# Reading the interface of a minibinder against a Brachyspira adenylyltransferase

The starting design was a 90-residue minibinder that laid two helices and their adjoining loops against a probable nicotinate-nucleotide adenylyltransferase from Brachyspira. All structures here, like every gain, loss or tie, were computed estimates rather than measurements.

Target sequence: MKIAILGGSFDPPHLGHLILADTIQHELKCDKILFIPSKIPPHKNISGKVSDDDRINMLKLSIEDNDNFILDDYEIKNDCVSYTIKTLEYIYNNYKFEDKPILIIGADLVKDFDKWREPEKISNLSNIVVLNRDDNKNLISDNIEKYNIKTIIAPRIDISSSLIRERIKNNGAFRYFLKDKVYNYIKENNLYL

Starting binder sequence: GYDDMPKDELKDETQRKFRRAERRMDRLDDLLARGSLSPAQAARAERLASELTSAYSDLYDARQWFGMAKFPDIFEEINDELEALEREIQ

In silico complex, binder last:
């Protein structure tokens, strides 16, 4: 079994997340895409905010129709934000696979990867893949060869969770930026107002 | 809270500006808890806390996806508003 790991806040999850996950699964021939929502600790006195449980519920609704998309809420349940090496250690202890897990990182992080916690161990435990949206720009970093980083081309999708949150706050249209059931969840629970 | 954020997965500038905003917001959270702010100041502090949480959420998406370059400016804007509120409270 080949697994790819996708982190993020998913606040809310949207079609951009799903389109990129599907692209990754197809291009890399993954059996499973593992969605790991991040813990987002609130400030002590914020009222009326979207909870970690709301994000988990919305992510479940986003992926429920794809048996190859799996939610793992371990970061939220452990009440901490973890380093990438800790996520990999968790995956090795809790999942069965034949190929090294695929670790997806953004192109902006490649040049600083050698400054991460235990970058050699990360590169030994995972197949590191960078999403590149700009076919006319080359990633240039010694880290690509040093850590055997692969690059794949992903579609450019100008949807973000922050755009959706802004539209909701301003009573704007957001229905088709995310799954139907997520739209209904947001409306029924008055989220992001 | 935010002190659990992995340092080695962020650009130094983004990390510095985020931590500055976090420290400022922690001071305002203490004043909110004690009831030491006017209603207008409390509303501003709660809005800024929400904006900082939202920016933190978006930063986590950018780690995996795209868009890290915008965060120094986002956190600087939040820092400017927090500083202005702190000066008003003095």
């Amino acid at each position: 079994m080949k697994i790819a790991i996708l982190g993020g806040s998913f606040d809310p999850p949207h079609l951009g997340h799903l389109i990129l996950a599907d692209t990754i699964q197809h291009e890399l021939k993954c059996d499973k895409i593992l969605f790991i929502p991040s813990k987002i600790p609130p400030h002590k006195n914020i009222s009326g905010k979207v909870s970690d449980d709301d994000r988990i519920n919305m992510l479940k609704l986003s992926i429920e129709d794809n048996d190859n998309f799996i939610l793992d809420d371990y970061e939220i349940k452990n009440d901490c934000v973890s380093y990438t090496i800790k996520t990999l250690e968790y995956i090795y202890n809790n999942y069965k696979f034949e190929d090294k897990p695929i670790l997806i990182i953004g192109a902006d992080l490649v040049k600083d990867f050698d400054k991460w916690r235990e970058p050699e161990k990360i590169s030994n435990l995972s197949n590191i893949v960078v999403l590149n949206r700009d076919d006319n720009k080359n990633l240039i970093s010694d880290n690509i060869e040093k850590y055997n980083i692969k690059t794949i081309i992903a579609p450019r999708i100008d949807i973000s969770s922050s755009l959706i949150r802004e539209r909701i706050k301003n009573n704007g249209a957001f229905r088709y930026f995310l799954k139907d059931k997520v739209y209904n969840y947001i409306k029924e629970n008055n989220l992001y107002l | 809270g935010y002190d659990d954020m992995p340092k080695d997965e962020l650009k130094d500038e983004t990390q510095r500006k985020f931590r500055r905003a976090e420290r400022r917001m922690d001071r305002l959270d203490d004043l909110l808890a004690r009831g030491s702010l006017s209603p207008a100041q409390a509303a501003r502090a709660e809005r800024l806390a929400s904006e900082l949480t939202s920016a933190y959420s978006d930063l986590y998406d950018a780690r995996q996806w795209f868009g890290m370059a915008k965060f120094p400016d986002i956190f600087e804007e939040i820092n400017d508003e927090l500083e202005a509120l702190e000066r008003e409270i003095q």

The binder's first helix ran from target Tyr83, Trp116 and Arg117 to the target loop carrying His43 and Asn45. Its second helix presented polar side chains to target Ser9, Asp11 and Arg165, and ended with binder Trp65 against target Leu6, His17 and Leu20. Each substitution was made in the best binder so far, called the baseline, and judged against it.

## The binder's loops and acidic side chains

Phe66→Asp reduced predicted binding. In the loop after the second helix, the phenylalanine had rested against target Leu131 and Arg133. The variant could not be placed reliably, so its contacts were unknown. One plausible cost was bringing a carboxylate, which prefers water, close to a leucine and to the target's acidic Asp108.

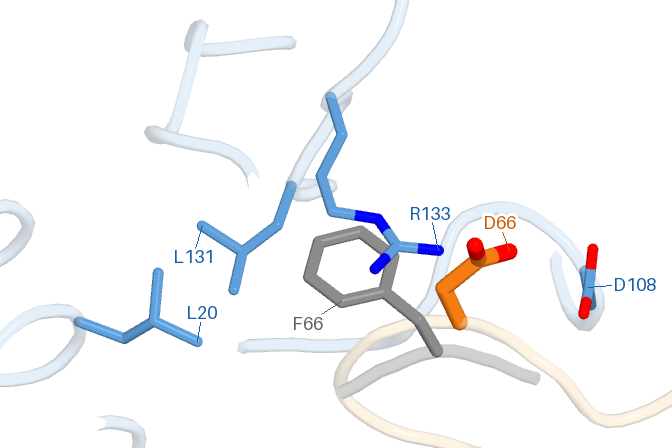
Phe66→Asp is laid onto the earlier pose, with the old side chain in gray, the new one in orange, and target Leu20, Asp108, Leu131 and Arg133 in blue. Dashes in these pictures mark polar contacts in a single prediction; a bond that most other predictions lack is treated as absent in the text.

With Asp29→Ala, predicted binding was essentially unchanged, and the baseline stood. This first-helix aspartate had lain against target His43 and hydrogen-bonded to it. An alanine side chain cannot make that bond, so the tie suggested it contributed little, although the variant's pose was too uncertain to confirm this.

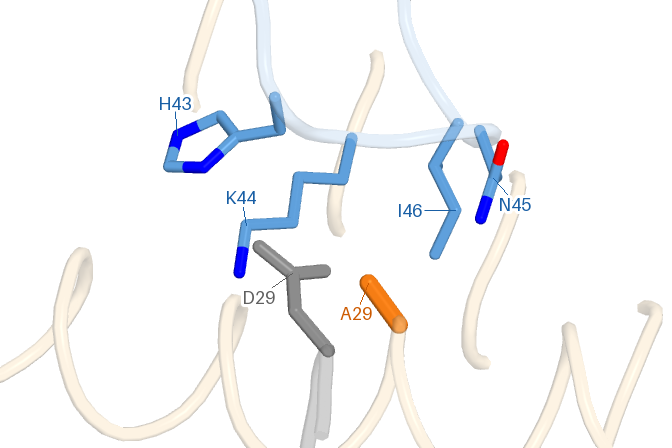
Asp29→Ala is shown with target His43, Lys44, Asn45 and Ile46.

The Pro6→Asp design came out behind in the prediction. The proline, in the loop before the first helix, had only grazed target Ser82, and no dependable pose emerged for the aspartate. So faint a contact did not explain the loss; proline's restraint on the backbone may have mattered.

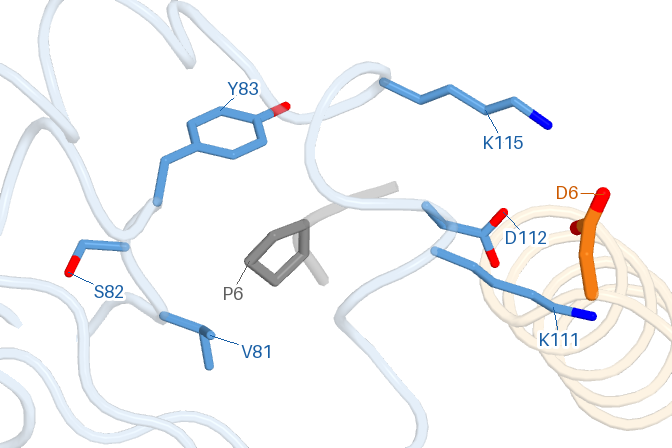
Pro6→Asp is overlaid on the earlier pose near target Ser82, Tyr83, Asp112 and Lys115.

Asp8→Phe left predicted binding about where it was and was not kept. Early in the first helix, the aspartate had contacted target Tyr83, Trp116 and Arg117 and hydrogen-bonded to the arginine's backbone. Phenylalanine merely brushed target Ser82 and Tyr83. Elsewhere, binder Tyr60 gained contact with target Gly8, while binder Asp61 lost its hydrogen bond to target Ser161. Despite its many neighbors, the aspartate appeared replaceable.

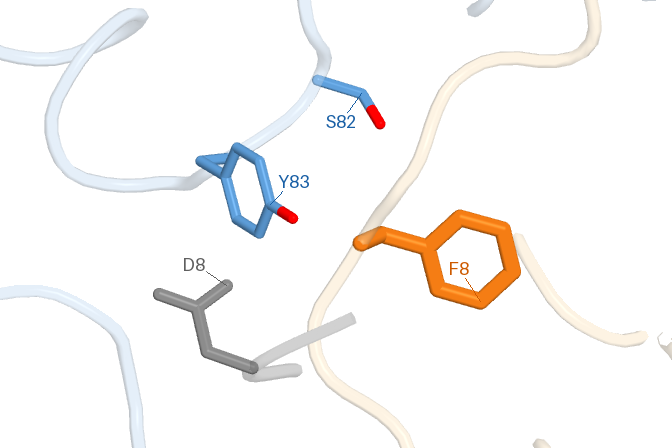
Asp8→Phe is shown beside target Ser82 and Tyr83, with the old binder laid onto the new pose.

Asp58→Ile lowered predicted binding. From the second helix, the aspartate had formed a salt bridge with target Arg165. Isoleucine offers an arginine neither an opposite charge nor a side-chain hydrogen bond. Losing that pairing was the likely cause, though the variant gave no trustworthy pose to inspect.

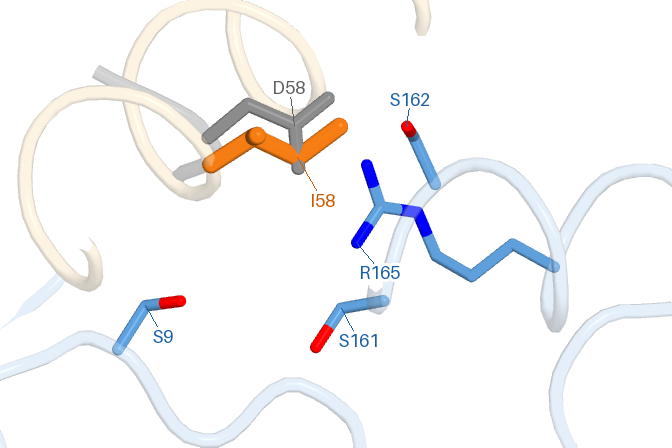
Asp58→Ile is superimposed on the earlier pose beside target Ser9, Ser161, Ser162 and Arg165.

## Around target Val81, Ser38 and Leu109

Lys11→Phe greatly improved predicted binding, and this design became the baseline. The first-helix lysine had made only glancing contact with target Asp108 and Asp112. In the variant the binder shifted, and the phenylalanine settled against target Val81, a nonpolar partner suited to an aromatic ring.

In the new pose, binder Arg63 hydrogen-bonded to the backbone of target Ser82, and binder Trp65 reached target Ile104. Binder Ser57 lost its backbone hydrogen bond to target Ser9, binder Asp61 its bond to target Ser161, and binder Gln64 its contact with target Leu6. The benefit may therefore have come from the overall reseating as well as from covering the valine.

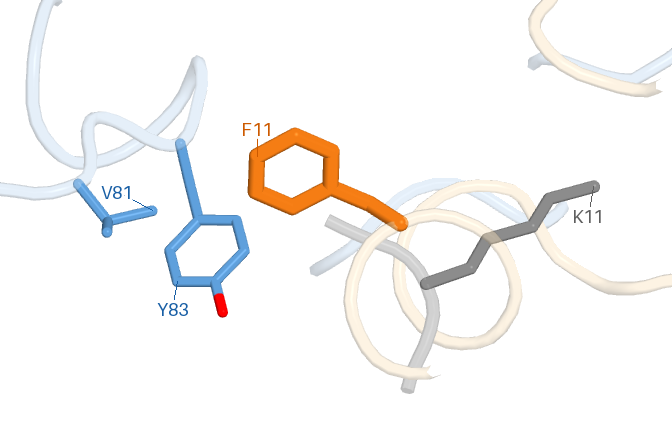
Lys11→Phe appears with target Val81 and Tyr83, with the old binder laid onto the new pose.

Arg63→Asp fell behind this baseline in the prediction. Near the end of the second helix, the arginine had reached the backbone of target Ser82 and leaned on target Tyr83, whereas the short aspartate only skimmed target Leu109. Binder Ser57 regained its backbone bond to target Ser9, but binder Asp8 and Trp65 lost their packing with target Tyr83 and Ile104, respectively. A negative charge may have been unwelcome in a region that included target Glu75.

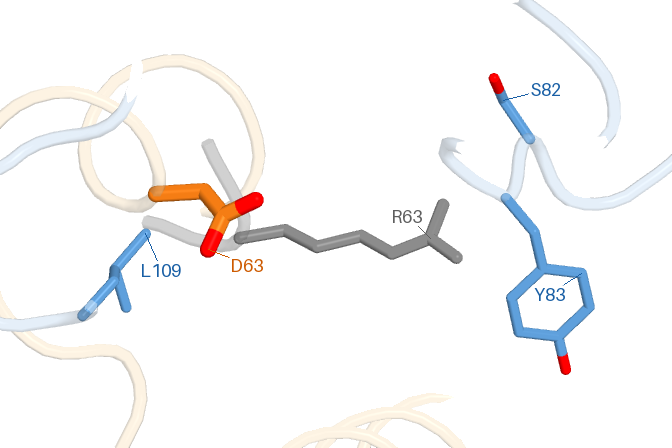
Arg63→Asp is shown with target Ser82, Tyr83 and Leu109.

The Tyr60→Met design came out far ahead in the prediction and replaced the baseline. At this second-helix position, both side chains lay against target Ser38, so the local contact did not account for the difference. The additions were on the first helix, where binder Phe18 and Glu22 now met target Pro41. A slim, flexible methionine perhaps allowed a closer fit than the rigid ring had.

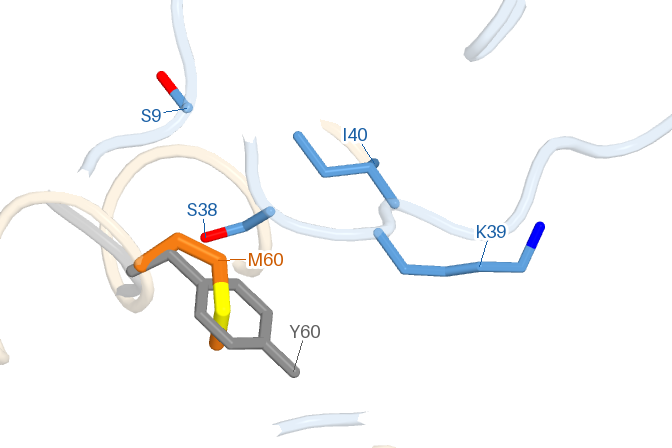
Tyr60→Met is shown among target Ser9, Ser38, Lys39 and Ile40.

Phe66→Gly improved predicted binding and was carried forward with Phe11 and Met60. By this stage the loop phenylalanine was only just in reach of target Asp108 and Leu109, as was the glycine that replaced it. Binder Lys7 gained contact with target Leu109, while binder Asp8 lost a salt bridge to target Arg117 and binder Ser57 a hydrogen bond to target Arg165.

Removing an underused ring, or loosening the backbone, may have helped the loop settle. The earlier setback with aspartate here then looked more like a cost of charge than a need for phenylalanine, although the two substitutions were made in different baselines.

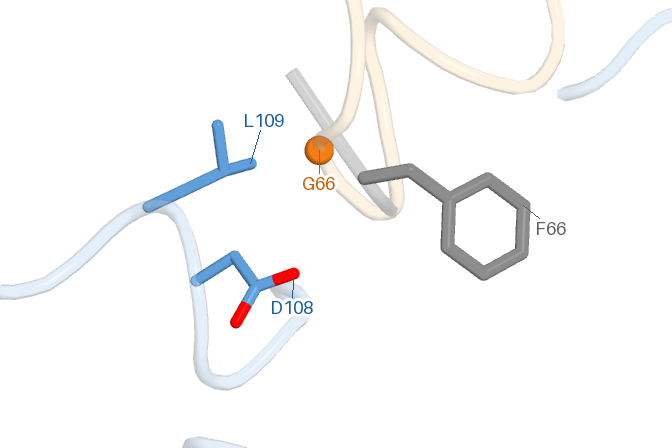
Phe66→Gly is shown next to target Asp108 and Leu109.

## Along the binder's second helix

After Glu46→Met, predicted binding was about the same, so the baseline stayed. The glutamate had rested on target Ile46, while methionine made only marginal contact with target Asn45. The more hydrophobic side chain did not take up the nearby nonpolar surface, which may be why it brought no advantage.

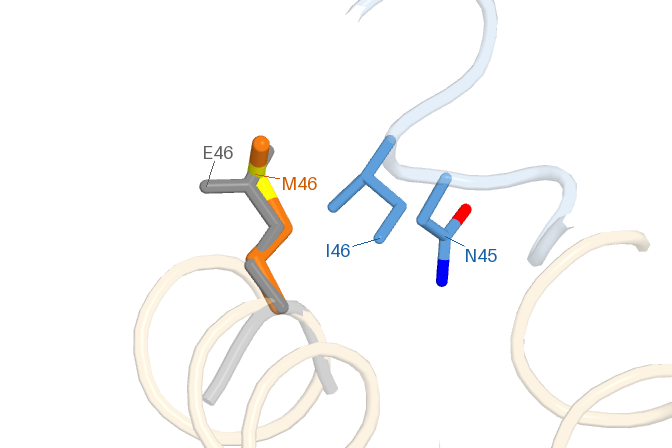
Glu46→Met is shown with target Asn45 and Ile46.

Arg63→His finished level in the prediction and was not adopted. In this baseline the arginine formed a salt bridge with target Glu75 and hydrogen-bonded to target Ser38 and the backbone of target Ser82. Histidine lightly touched target Ser82 and Leu109. Binder Phe11 gained packing against target Tyr83, while the backbones of binder Gln64 and target Gly106 lost their hydrogen bond.

The new packing may have offset the polar losses. Since a largely neutral histidine was tolerated where aspartate had not been, avoiding negative charge seemed more important than keeping arginine itself.

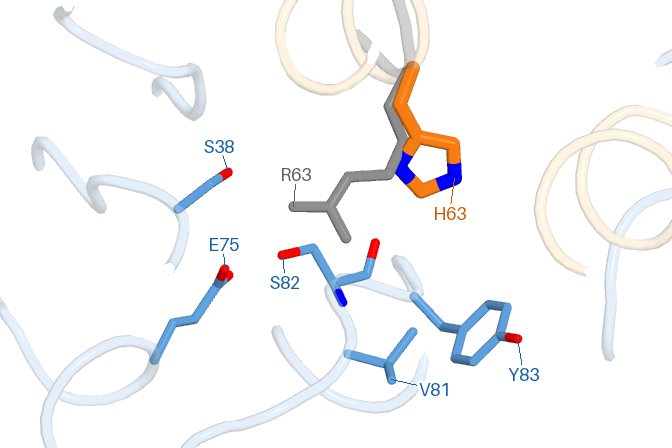
Arg63→His is shown with target Ser38, Glu75, Val81, Ser82 and Tyr83.

With Ser57→Asp, predicted binding was reduced. The serine had hydrogen-bonded to target Ser9 and Asp11. Aspartate pressed against those residues and against target Ile40 and Arg165, but lacked the hydrogen bonds and put its charge close to that of target Asp11. A hydroxyl can donate a hydrogen bond to a carboxylate, whereas another carboxylate repels it, and this probably outweighed the broader contact.

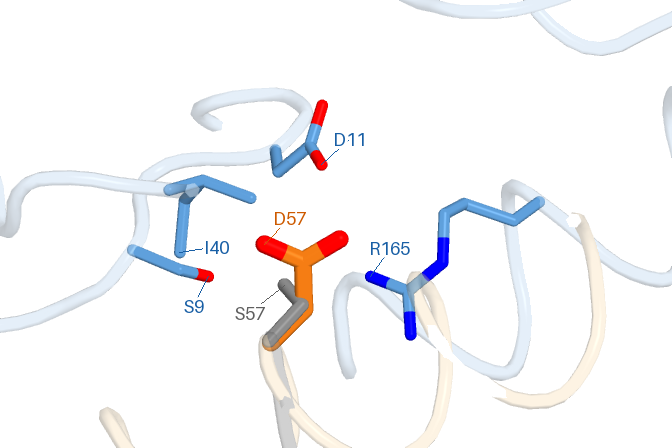
Ser57→Asp is shown among target Ser9, Asp11, Ile40 and Arg165.

## The start of the first helix and target Trp116

Lys7→Pro made no appreciable difference to predicted binding, and lysine was retained. The lysine had lain against target Leu109 and Trp116. Proline kept the tryptophan contact and exchanged the leucine for target Asp112 and Lys115, while binder Arg63 lost its salt bridge to target Glu75. Proline is often accommodated in a helix's first turn, which could explain the tolerance.

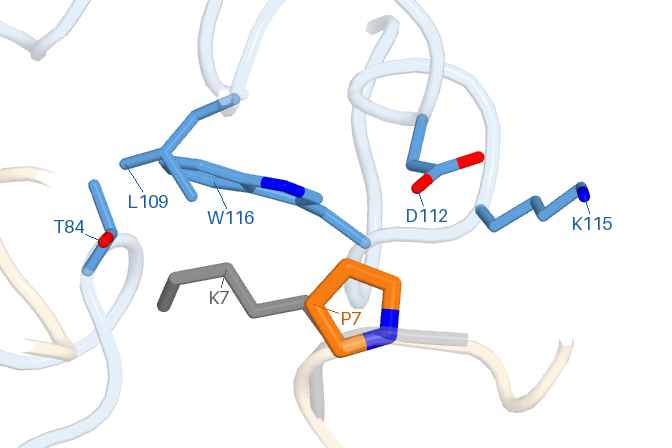
Lys7→Pro is shown near target Leu109, Asp112, Lys115 and Trp116.

The Lys7→Arg design roughly tied with the baseline in the prediction and was set aside. Arginine preserved the positive charge and the contact with target Trp116, but not that with target Leu109. Farther along the helix, binder Asp29 gained a hydrogen bond to target His43. Lysine, proline and arginine all met the tryptophan, suggesting that this contact was undemanding about shape.

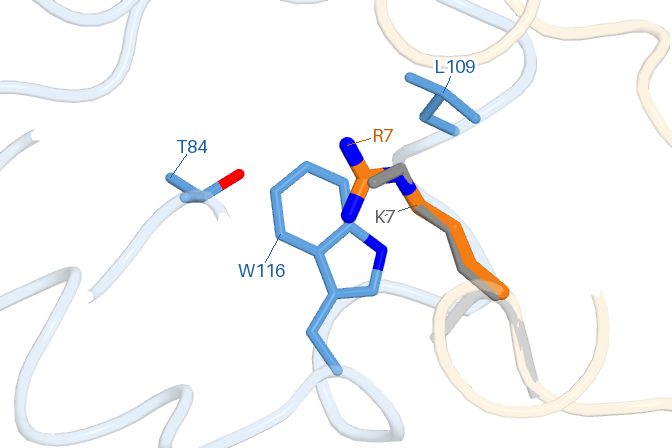
Lys7→Arg is shown with target Thr84, Leu109 and Trp116.

## The target loops at Lys44 and Val81

Ala33→Glu left predicted binding effectively unchanged and was not carried forward. The first-helix alanine had no consistent partner, whereas glutamate formed a salt bridge with target Lys44. Ion pairs at the edge of an interface often yield little because water already solvates both charges well, and that may have applied here.

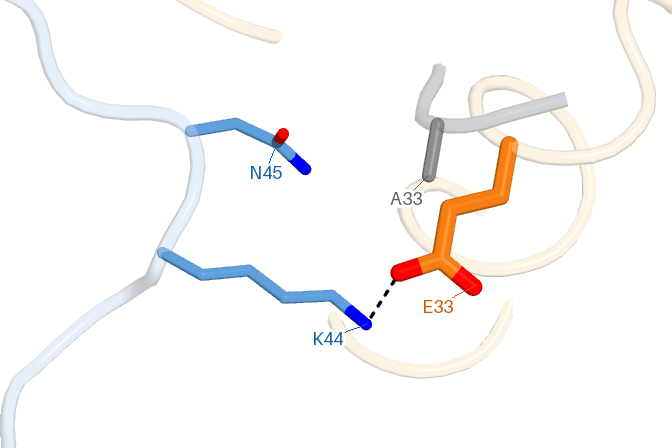
Ala33→Glu is shown beside target Lys44 and Asn45.

Ala49→Gln came out neither ahead nor behind in the prediction, so alanine stayed. From the second helix, alanine had contacted target Ile46, and the longer glutamine reached target His43 as well. The added contact may only have repaid the cost of immobilizing a flexible polar side chain.

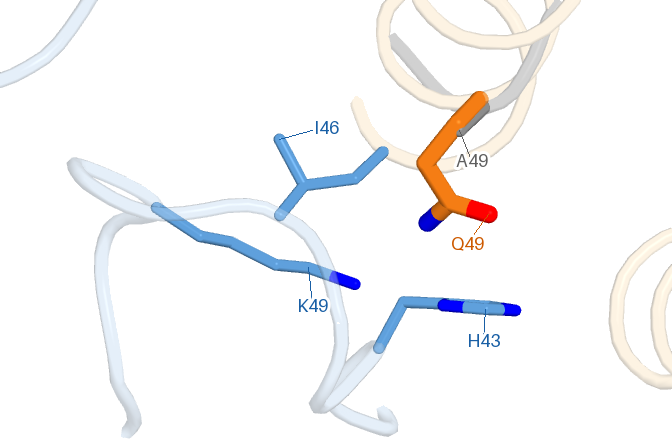
Ala49→Gln is shown with target His43, Ile46 and Lys49.

With Gln15→Arg, predicted binding held steady and the baseline was kept. The first-helix glutamine had scarcely reached target Val81, while arginine lay against it. Valine offers no partner for a charge, and binder Phe11 already contacted it, so there was perhaps little left to gain.

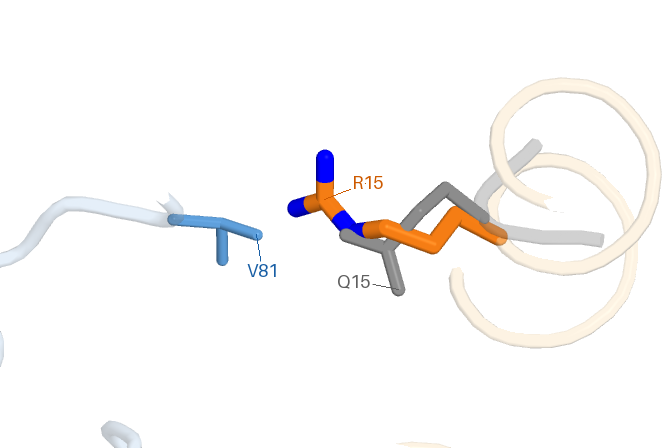
Gln15→Arg is shown next to target Val81.

## The interface as a whole

The best design overall combined Lys11→Phe, Tyr60→Met and Phe66→Gly. It came out far ahead of the start in the prediction, and its interface was modelled with confidence.

Final binder sequence: GYDDMPKDELFDETQRKFRRAERRMDRLDDLLARGSLSPAQAARAERLASELTSAYSDLMDARQWGGMAKFPDIFEEINDELEALEREIQ

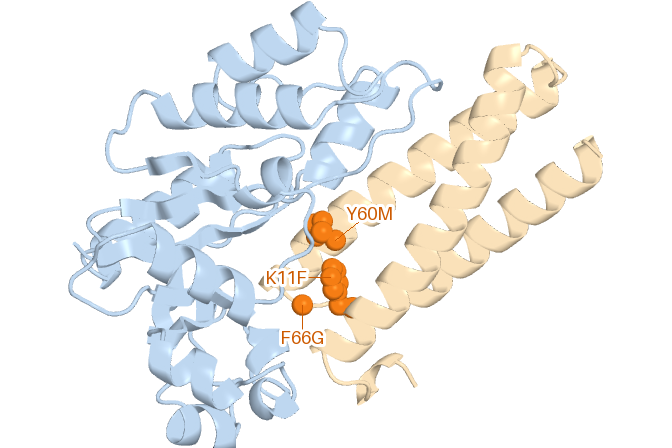
The whole final complex is shown with the target in pale blue, the binder in pale orange, and the side chains that differ from the start as orange spheres.

The predictions favored a polar center on the binder's second helix: a small hydrogen-bond donor at position 57 for target Ser9 and Asp11, and an acid at 58 for target Arg165. Around it they favored an aromatic ring at binder position 11 against target Val81, flexible methionine over tyrosine at 60, and glycine over phenylalanine at 66.

Other binder residues supported the modelled interface but were never varied, so their preferences remained untested. Binder Tyr56 covered target Ile40 and Pro41, binder Asp61 hydrogen-bonded to target Ser9, and binder Gln64 bonded to the target backbone at Gly7, Ile104 and Gly106. Binder Trp65 sat in a nonpolar site that included target Leu6, Leu20, Ile104, Ile105 and Leu131.

Binder positions 7, 8, 15, 29, 33, 46 and 49 tolerated the substitutions tried, with no predicted benefit even when a contact was added. What the predictions disfavored was replacing the acid at binder position 58 with a hydrophobic side chain, or introducing aspartate at 6, 57, 63 or 66, with the clearest charge conflict arising beside target Asp11.